# A nanobody against a mixed surface on uridylate kinase

This site on a fungal uridylate kinase posed a familiar chemical problem: hydrophobic side chains lay beside lysines and carboxylates, across strands, helices and loops. Covering such a surface displaces water, which helps over nonpolar atoms but is costly over polar ones unless they find new partners. Nothing was tested at the bench; all structures and effects on binding were computed.

Target sequence: MSIDSKPVPKDISVIFVLGGPGVGKGTQCARMVKDYGFVHLSAGDLLRAEQNRKGSEFGELIKKYIAEGLIVPQEITIQLLKNAILEHYYTKETSKQSKKFLVDGFPRKMDQAITFEKEITPSKVVLFFDCSEDIMLTRLMERAKTSGREDDNIESIKKRFKTFVETSMPVVEYFEKMDKVVKIDCAKSVDEVYEEVKAALKNYE

Starting nanobody: QLQLVESGGGLVQAGGSMRLSCAASRNIEDYAMGWHRQAPGKQRELVAKIVVGFTQYADSVKGRFTISRDNTKNTVYLQMNSLKVEDTAVYYCAAVEHASVERYWGQGTQVTVSS

Here is the predicted structure of the unmutated complex.
Amino acid sequence: MSIDSKPVPKDISVIFVLGGPGVGKGTQCARMVKDYGFVHLSAGDLLRAEQNRKGSEFGELIKKYIAEGLIVPQEITIQLLKNAILEHYYTKETSKQSKKFLVDGFPRKMDQAITFEKEITPSKVVLFFDCSEDIMLTRLMERAKTSGREDDNIESIKKRFKTFVETSMPVVEYFEKMDKVVKIDCAKSVDEVYEEVKAALKNYE
Amino acid sequence: QLQLVESGGGLVQAGGSMRLSCAASRNIEDYAMGWHRQAPGKQRELVAKIVVGFTQYADSVKGRFTISRDNTKNTVYLQMNSLKVEDTAVYYCAAVEHASVERYWGQGTQVTVSS
Repeated sequence: MSIDSKPVPKDISVIFVLGGPGVGKGTQCARMVKDYGFVHLSAGDLLRAEQNRKGSEFGELIKKYIAEGLIVPQEITIQLLKNAILEHYYTKETSKQSKKFLVDGFPRKMDQAITFEKEITPSKVVLFFDCSEDIMLTRLMERAKTSGREDDNIESIKKRFKTFVETSMPVVEYFEKMDKVVKIDCAKSVDEVYEEVKAALKNYE
Repeated sequence: QLQLVESGGGLVQAGGSMRLSCAASRNIEDYAMGWHRQAPGKQRELVAKIVVGFTQYADSVKGRFTISRDNTKNTVYLQMNSLKVEDTAVYYCAAVEHASVERYWGQGTQVTVSS
């Protein structure tokens, strides 16, 4: 029986890792993997790998959506995440392997959140790397001044931040109604942010 | 169906400590648990929550309050240290079942911090 036809395991834990552009989610996830043994699944990395995989039935579609700045259809992204979870679960020695997954950069829309939780598993917690709009804009504007770039760079940065707020915040608010969101203040150095991650995880088993 | 009963509130001097308990009527392992408070004339605000062992605290209580849970006793605790007059409020235990938006509340317990 192929891995694709195996049942979705019920004894896994999924943590959604959300945050705005440039907050360093990947760096924090890598440290969490090292220190706590999580399995890190980046939706962006999975999409890029599938885009470039020979024989992919989705590769050209993914390439088109990414080139046009569109969110890839949820069915594709969820299938890639499911495949990655099944591959890890059924092809590794399960007694020694972490059953705790960090799903990074997903969900980015409400339909993704609802469908993933219905078809795969409800998330255990949402880890939200929160940088206040004022602080993040201040830091980005300060970098624009020292870089010698004009207002166009600042305008592009503001647009990306605004798009994140409009697209991802409904997802965060949905999970916040369930008290599933744990916020990490990321308006600090990478090391200081990780100290807050460790403090939040202090009683996590 | 889930019932939450708070205890441990009362009068305490500023700088003192107090521990609140919240007894649940059934297993709470699959619930996000939290403490909220409402001071007179103010909106109810989150104080602390614990979700699968991950904790978050309001900025005003970080370093002074600790939330914990004992699933074998179906109980959630709030240890409150270095209490300030501003901590005076009714404290409510809250629970949300996993993958649900329905929130359960306890009846509340009064905490009064005198100077």

Each round edited the running best, initially the starting nanobody. Residues were numbered sequentially along each chain, without an antibody scheme.

## CDR2 and the target's C-terminal end

Round 1 made p.Thr55Met in CDR2. The starting design had no reliable placement on the target, so its threonine had no assignable contacts. When the edit was introduced, predicted binding declined. The methionine variant could not be placed either, leaving no structural explanation, and the starting design was retained.

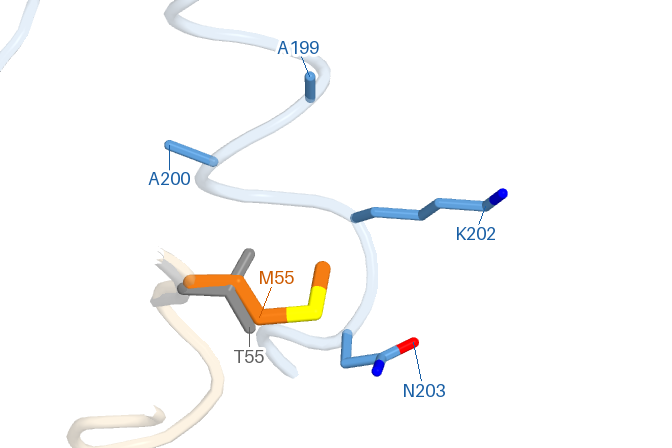
The p.Thr55Met edit beside target Ala199, Ala200, Lys202 and Asn203, with the old side chain gray, the new one orange and target residues blue. Here and below, any dashes link polar atoms that lie close in one sampled model; a bond that most other predictions lack is treated as absent in the text.

Round 2 changed the same unplaced threonine with p.Thr55Leu. Relative to the running best, this seemed in the model to favor complex formation, and it was carried forward. The nanobody now had a defined pose, with a main-chain hydrogen bond between its Leu55 and target Ala200. That bond used no side-chain atoms, so leucine may have helped indirectly, through the conformation of the loop.

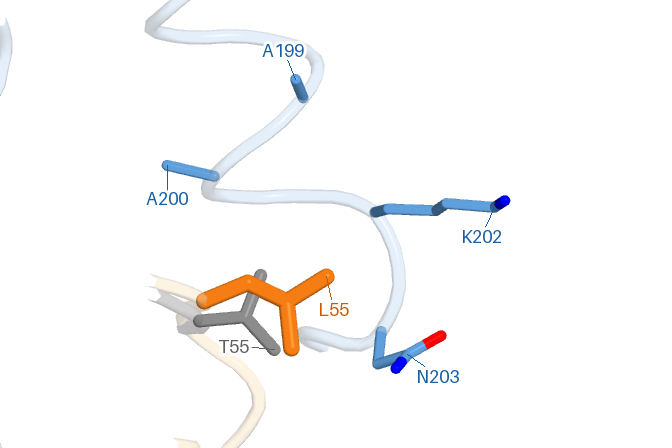
The p.Thr55Leu edit beside target Ala199, Ala200, Lys202 and Asn203.

Round 3 made p.Phe54Val, removing a CDR2 ring that lay against a hydrophobic patch of target Ile15, Val125, Leu127, Val182, Leu201 and Tyr204. Under this edit, the predicted interface became neither clearly stronger nor weaker, and Phe54 stayed. Valine lost target Ile15 and Leu127, kept the rest and added Ala200, while binder His98 moved from target Lys124 to Lys180. The smaller side chain apparently covered enough of the patch to stand in for the ring.

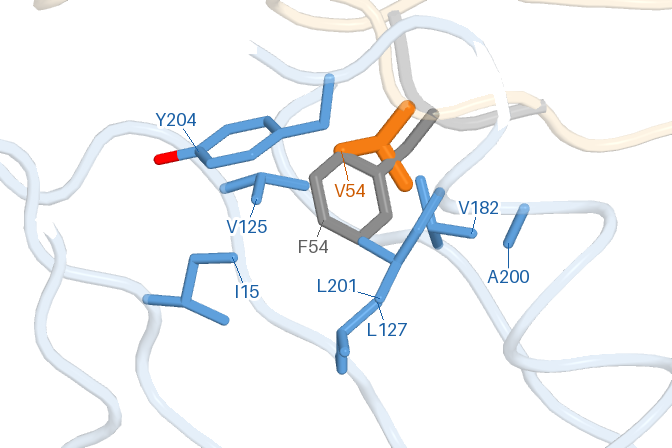
The p.Phe54Val edit among target Ile15, Val125, Leu127, Val182, Ala200, Leu201 and Tyr204.

Round 4 made p.Val52Ala, shortening a CDR2 side chain that touched target Lys124 and Tyr204. With alanine swapped in, the nanobody ended up a stronger predicted binder and became the running best. Ala52 kept only the Lys124 contact. Elsewhere, binder Leu55 settled against target Ala200, and binder His98 left target Lys124. Less bulk may have let the loop seat more comfortably.

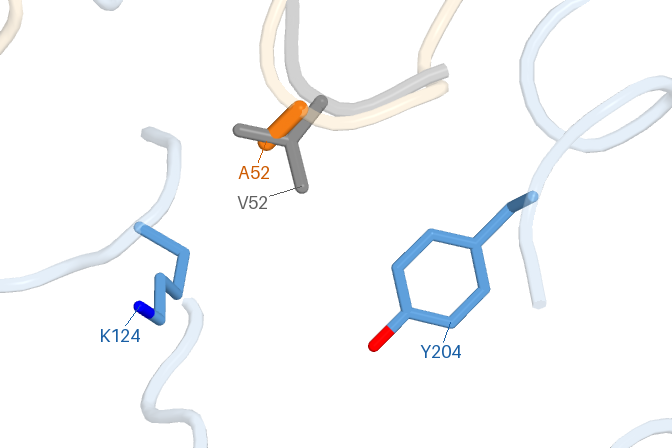
The p.Val52Ala edit next to target Lys124 and Tyr204.

## CDR3 and the charged loops

Round 5 made p.Arg103Asn in CDR3, where the arginine formed a salt bridge with target Asp179. When this entered the running best, predicted binding declined sharply, and the edit was dropped. Asn103 made no persistent contact, probably because a short, neutral amide could replace neither the reach nor the charge of arginine. Binder His98 gained target Lys180, and binder Lys62 was no longer near the like charge of target Lys188, but these shifts evidently did not compensate.

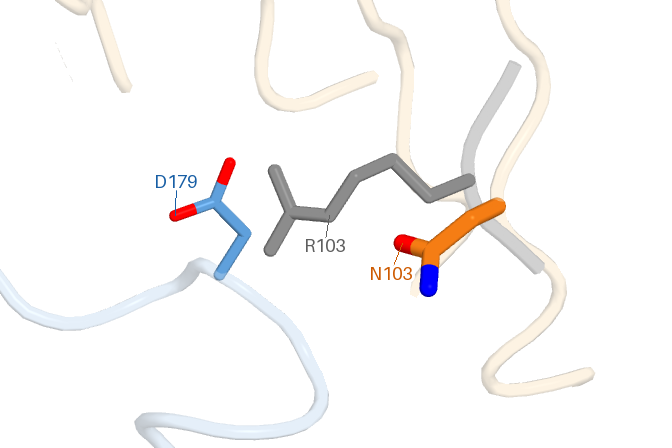
The p.Arg103Asn edit opposite target Asp179.

Round 6 made p.His98Leu/p.Ser100Gly in CDR3. The histidine only grazed target Pro122, Ser123, Lys124 and Lys180, and the serine brushed target Lys177 and Met178. Relative to the running best, the pair was predicted to strongly disfavor complex formation and was discarded. The variant had no dependable pose. Lost polar groups or a more flexible loop could have contributed, but this round could not separate the edits.

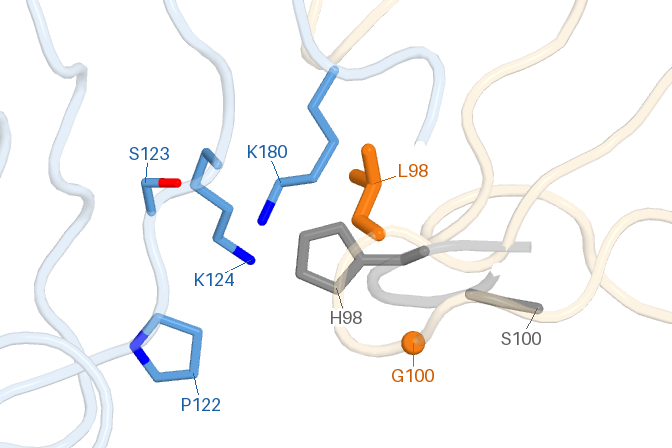
The p.His98Leu/p.Ser100Gly edits near target Pro122, Ser123, Lys124 and Lys180.

## CDR2 on and around the hydrophobic patch

Round 7 made p.Phe54Val/p.Leu55Thr. The phenylalanine still covered the hydrophobic patch, while the leucine rested on target Ala200 and shared a main-chain hydrogen bond with it. Under these edits, the modelled interface became stronger, and both were carried forward alongside Ala52.

Val54 touched target Val125, Val182, Ala200, Leu201 and Tyr204, and Thr55 kept the hydrogen bond without the packing. Binder His98 and Val101 gained target Lys180 and Met178, respectively, while binder Val51 lost target Val182. Earlier, valine at 54 had been neutral and threonine at 55 had ranked below leucine. The gain therefore probably depended on their combination, or on the presence of Ala52.

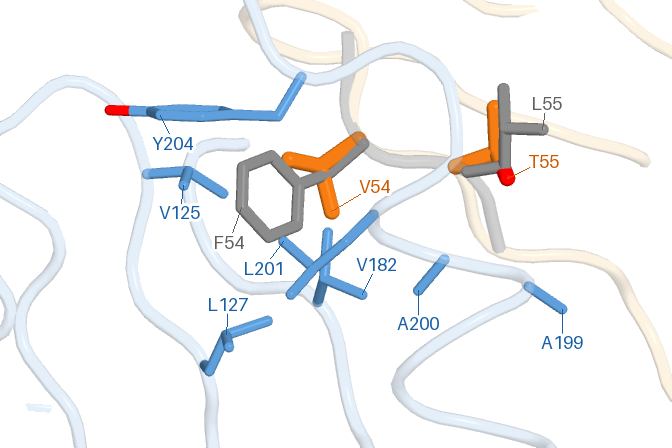
The p.Phe54Val/p.Leu55Thr edits among target Val125, Leu127, Val182, Ala199, Ala200, Leu201 and Tyr204.

Round 8 made p.Val51Glu at a CDR2 position that leaned on target Val125. With glutamate swapped in, the nanobody ended up a far weaker predicted binder, so Val51 stayed. No trustworthy pose emerged. A likely cause was the cost of stripping water from a carboxylate beside a nonpolar side chain.

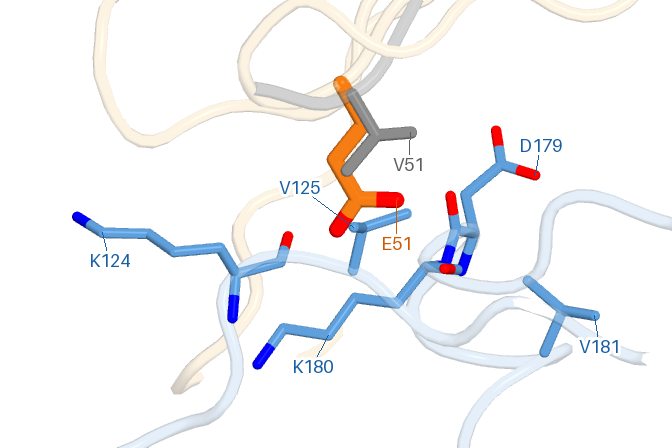
The p.Val51Glu variant overlaid on the earlier design's pose, near target Lys124, Val125, Asp179, Lys180 and Val181.

Round 9 made p.Val54Ile, adding a carbon to the side chain that met target Val125, Val182, Ala200, Leu201 and Tyr204. When it was introduced, computed binding fell steeply, and valine was retained. The variant could not be placed with confidence. Size alone was a poor explanation, since the larger phenylalanine had been accommodated. Isoleucine's particular shape may have fitted badly, but there were no contacts to confirm that.

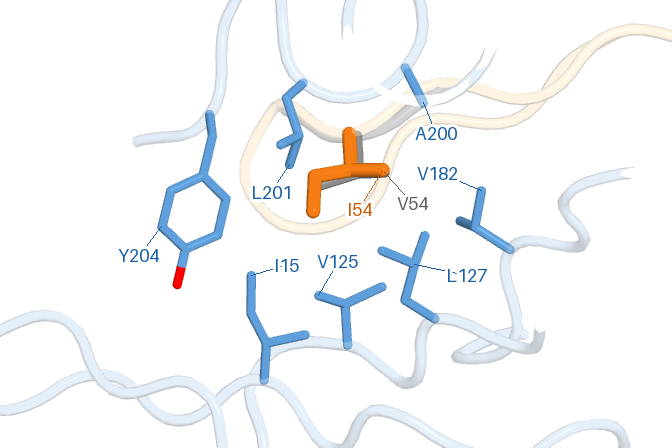
The p.Val54Ile edit among target Ile15, Val125, Leu127, Val182, Ala200, Leu201 and Tyr204.

## Around target Asp179 and Lys180

Round 10 made p.Lys49His in CDR2. The lysine formed a salt bridge with target Asp179 and a hydrogen bond to the backbone of target Val181. Relative to the running best, the edit seemed to greatly disfavor the modelled complex and was not kept. Histidine preserved the hydrogen bond, and binder Ala52 gained target Tyr204, but the salt bridge disappeared. Because histidine is shorter and mostly uncharged at neutral pH, this again suggested that target Asp179 needed positive partners.

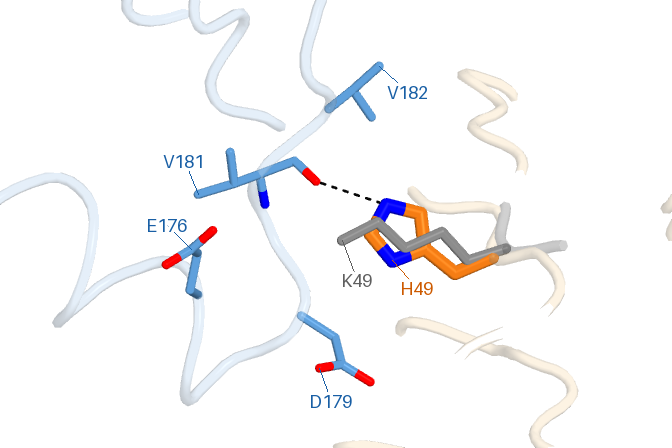
The p.Lys49His edit near target Glu176, Asp179, Val181 and Val182.

Round 11 made p.His98Leu alone, at a CDR3 histidine that by now lay against target Lys180. Under this edit, the predicted interface became much weaker, and His98 stayed. The pose was again unresolved. Leucine was thus sufficient for a large loss in this background, perhaps because the charged surroundings suited a flat, polar ring better than a branched hydrocarbon.

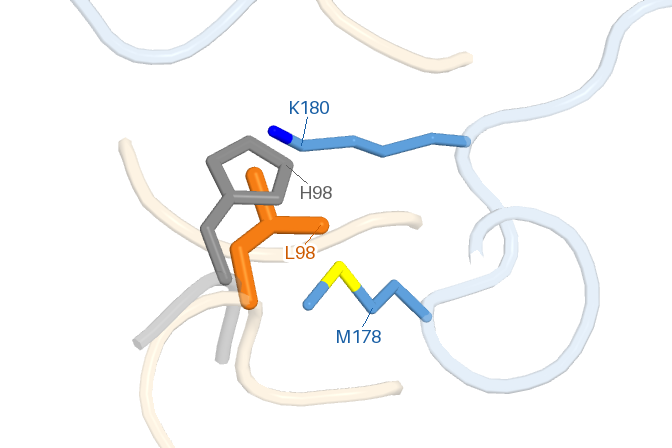
The p.His98Leu edit beside target Met178 and Lys180.

Round 12 made p.Ala32His/p.His98Asp. The alanine, in CDR1, touched target Asp179, and the histidine touched target Lys180. With both swapped in, the nanobody ended up a weaker binder in the model, and neither edit was kept. His32 reached target Asp179 and Lys180, whereas Asp98 only skimmed Lys180, forming no salt bridge despite the opposite charge. Binder Val51 gained target Val182, and binder Val101 lost target Met178. Looser CDR3 packing was a plausible cause, though neither edit could be singled out.

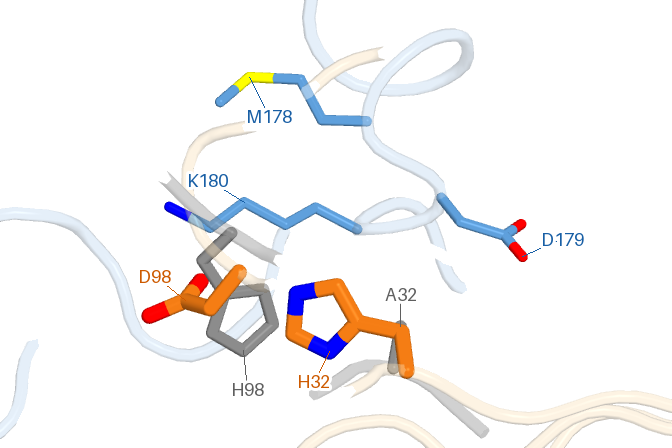
The p.Ala32His/p.His98Asp edits beside target Met178, Asp179 and Lys180.

## CDR2 along the target's strands

Round 13 made p.Gln56Tyr. This CDR2 glutamine lay along target Val182 and Lys183 and hydrogen-bonded to the backbone of the latter. When tyrosine was introduced, predicted binding declined, so Gln56 remained. Tyr56 made only glancing contact with those residues and lost the hydrogen bond. The rigid ring probably could not approach the strand as the flexible amide had.

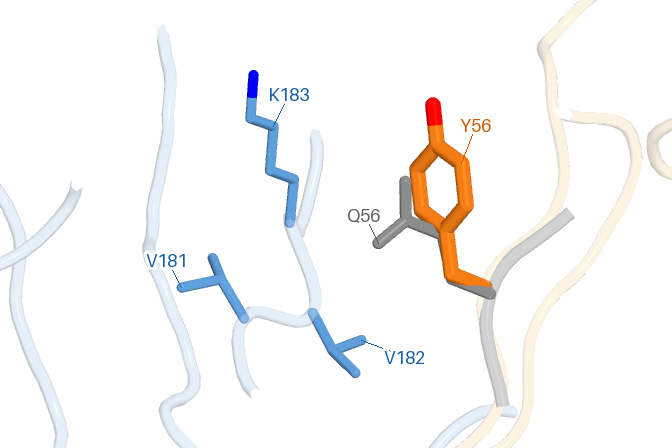
The p.Gln56Tyr edit alongside target Val181, Val182 and Lys183.

Round 14 made p.Val51Ile, enlarging the side chain that rested on target Val125. Relative to the running best, the edit was computed to disfavor complex formation and was dropped. Ile51 kept target Val125 and added Lys180, but binder Ala52 lost target Lys124. The extra bulk may have nudged the neighboring residue out of place, a milder penalty than that seen with glutamate.

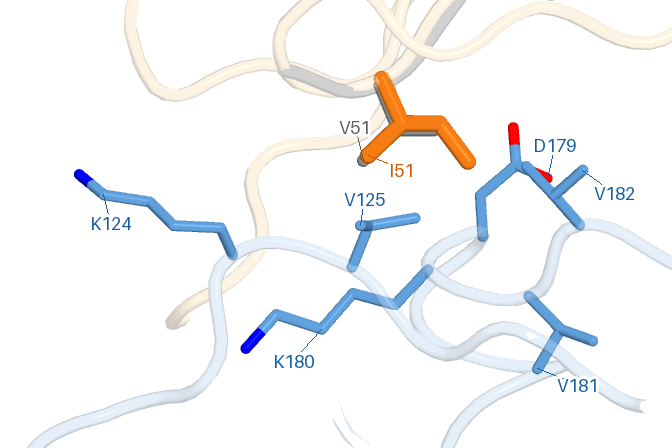
The p.Val51Ile edit near target Lys124, Val125, Asp179, Lys180, Val181 and Val182.

## CDR1 beside target Met178 and Asp179

Round 15 made p.Ala32Ser, adding a hydroxyl to the methyl group that touched target Asp179. Under this edit, the predicted interface became stronger, and the variant became the running best. Ser32 kept that contact and formed hydrogen bonds to the backbone of target Met178 and Asp179. The hydroxyl likely satisfied main-chain polar groups while demanding little extra room.

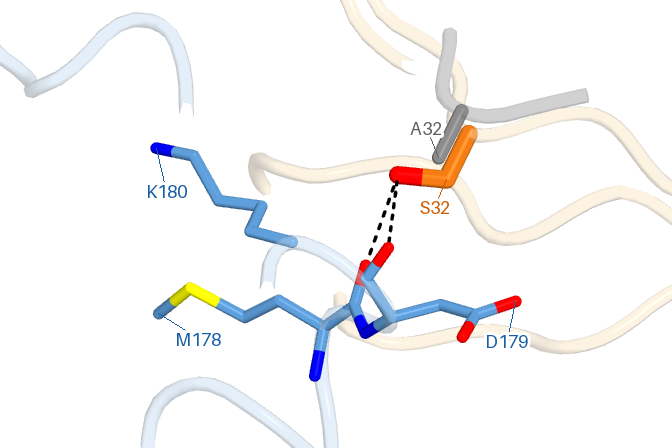
The p.Ala32Ser edit beside target Met178, Asp179 and Lys180.

Round 16 made p.Ser32Glu, replacing the serine that bonded to the target backbone at Met178 and Asp179. With glutamate swapped in, the nanobody ended up a much weaker predicted binder, and Ser32 stayed. The variant had no well-defined pose. Glutamate presumably gave up the hydrogen-bond donor while crowding a negative charge against target Asp179.

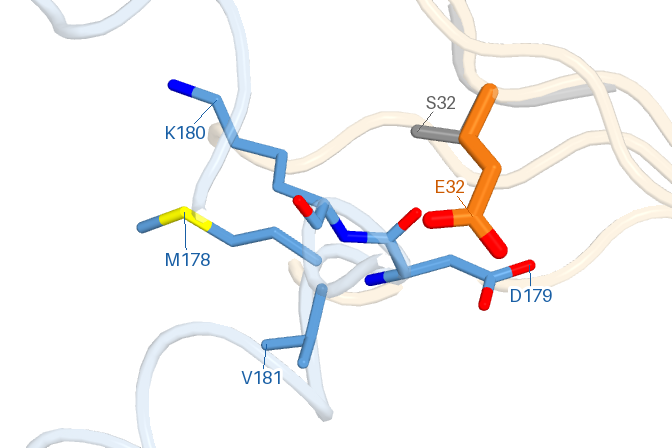
The p.Ser32Glu variant overlaid on the earlier design's pose, near target Met178, Asp179, Lys180 and Val181.

## The whole interface

The best design overall came from round 15. It differed from the start by p.Ala32Ser/p.Val52Ala/p.Phe54Val, had a confidently modelled interface and was predicted to bind far better.

Final nanobody: QLQLVESGGGLVQAGGSMRLSCAASRNIEDYSMGWHRQAPGKQRELVAKIVAGVTQYADSVKGRFTISRDNTKNTVYLQMNSLKVEDTAVYYCAAVEHASVERYWGQGTQVTVSS

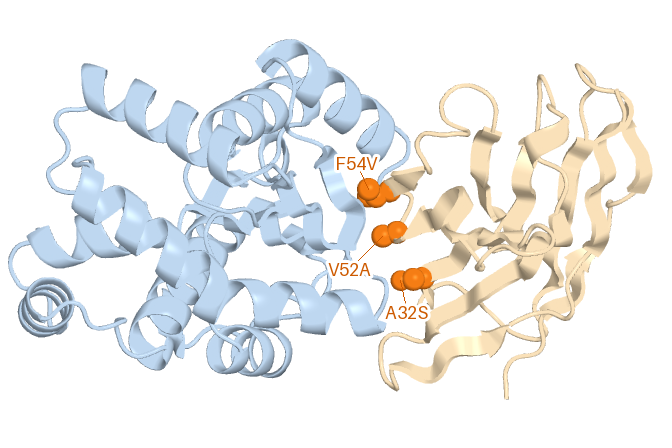
The whole final complex, with the target pale blue, the binder pale orange and the side chains that differ from the start as orange spheres.

The predictions favored a binder that answered both chemistries of the site. Around target Asp179, they favored long, positive side chains at binder positions 49 and 103, with a small hydrogen-bond donor at 32. Binder His98 against target Lys180 and binder Gln56 against the backbone of target Lys183 were also best retained. Binder Val96 and Val101 packed around target Met178, and framework Lys62 paired with target Glu196, although no edit tested those positions.

On the hydrophobic side, the predictions favored a compact CDR2: valines at 51 and 54 and alanine at 52. Binder position 55 held target Ala200 through its backbone, and its preferred side chain appeared to depend on its neighbors. The changes to avoid in the binder were loss of either positive partner of target Asp179, glutamate at 32 or 51, leucine at 98, tyrosine at 56, and even the conservative step from valine to isoleucine at 51 or 54.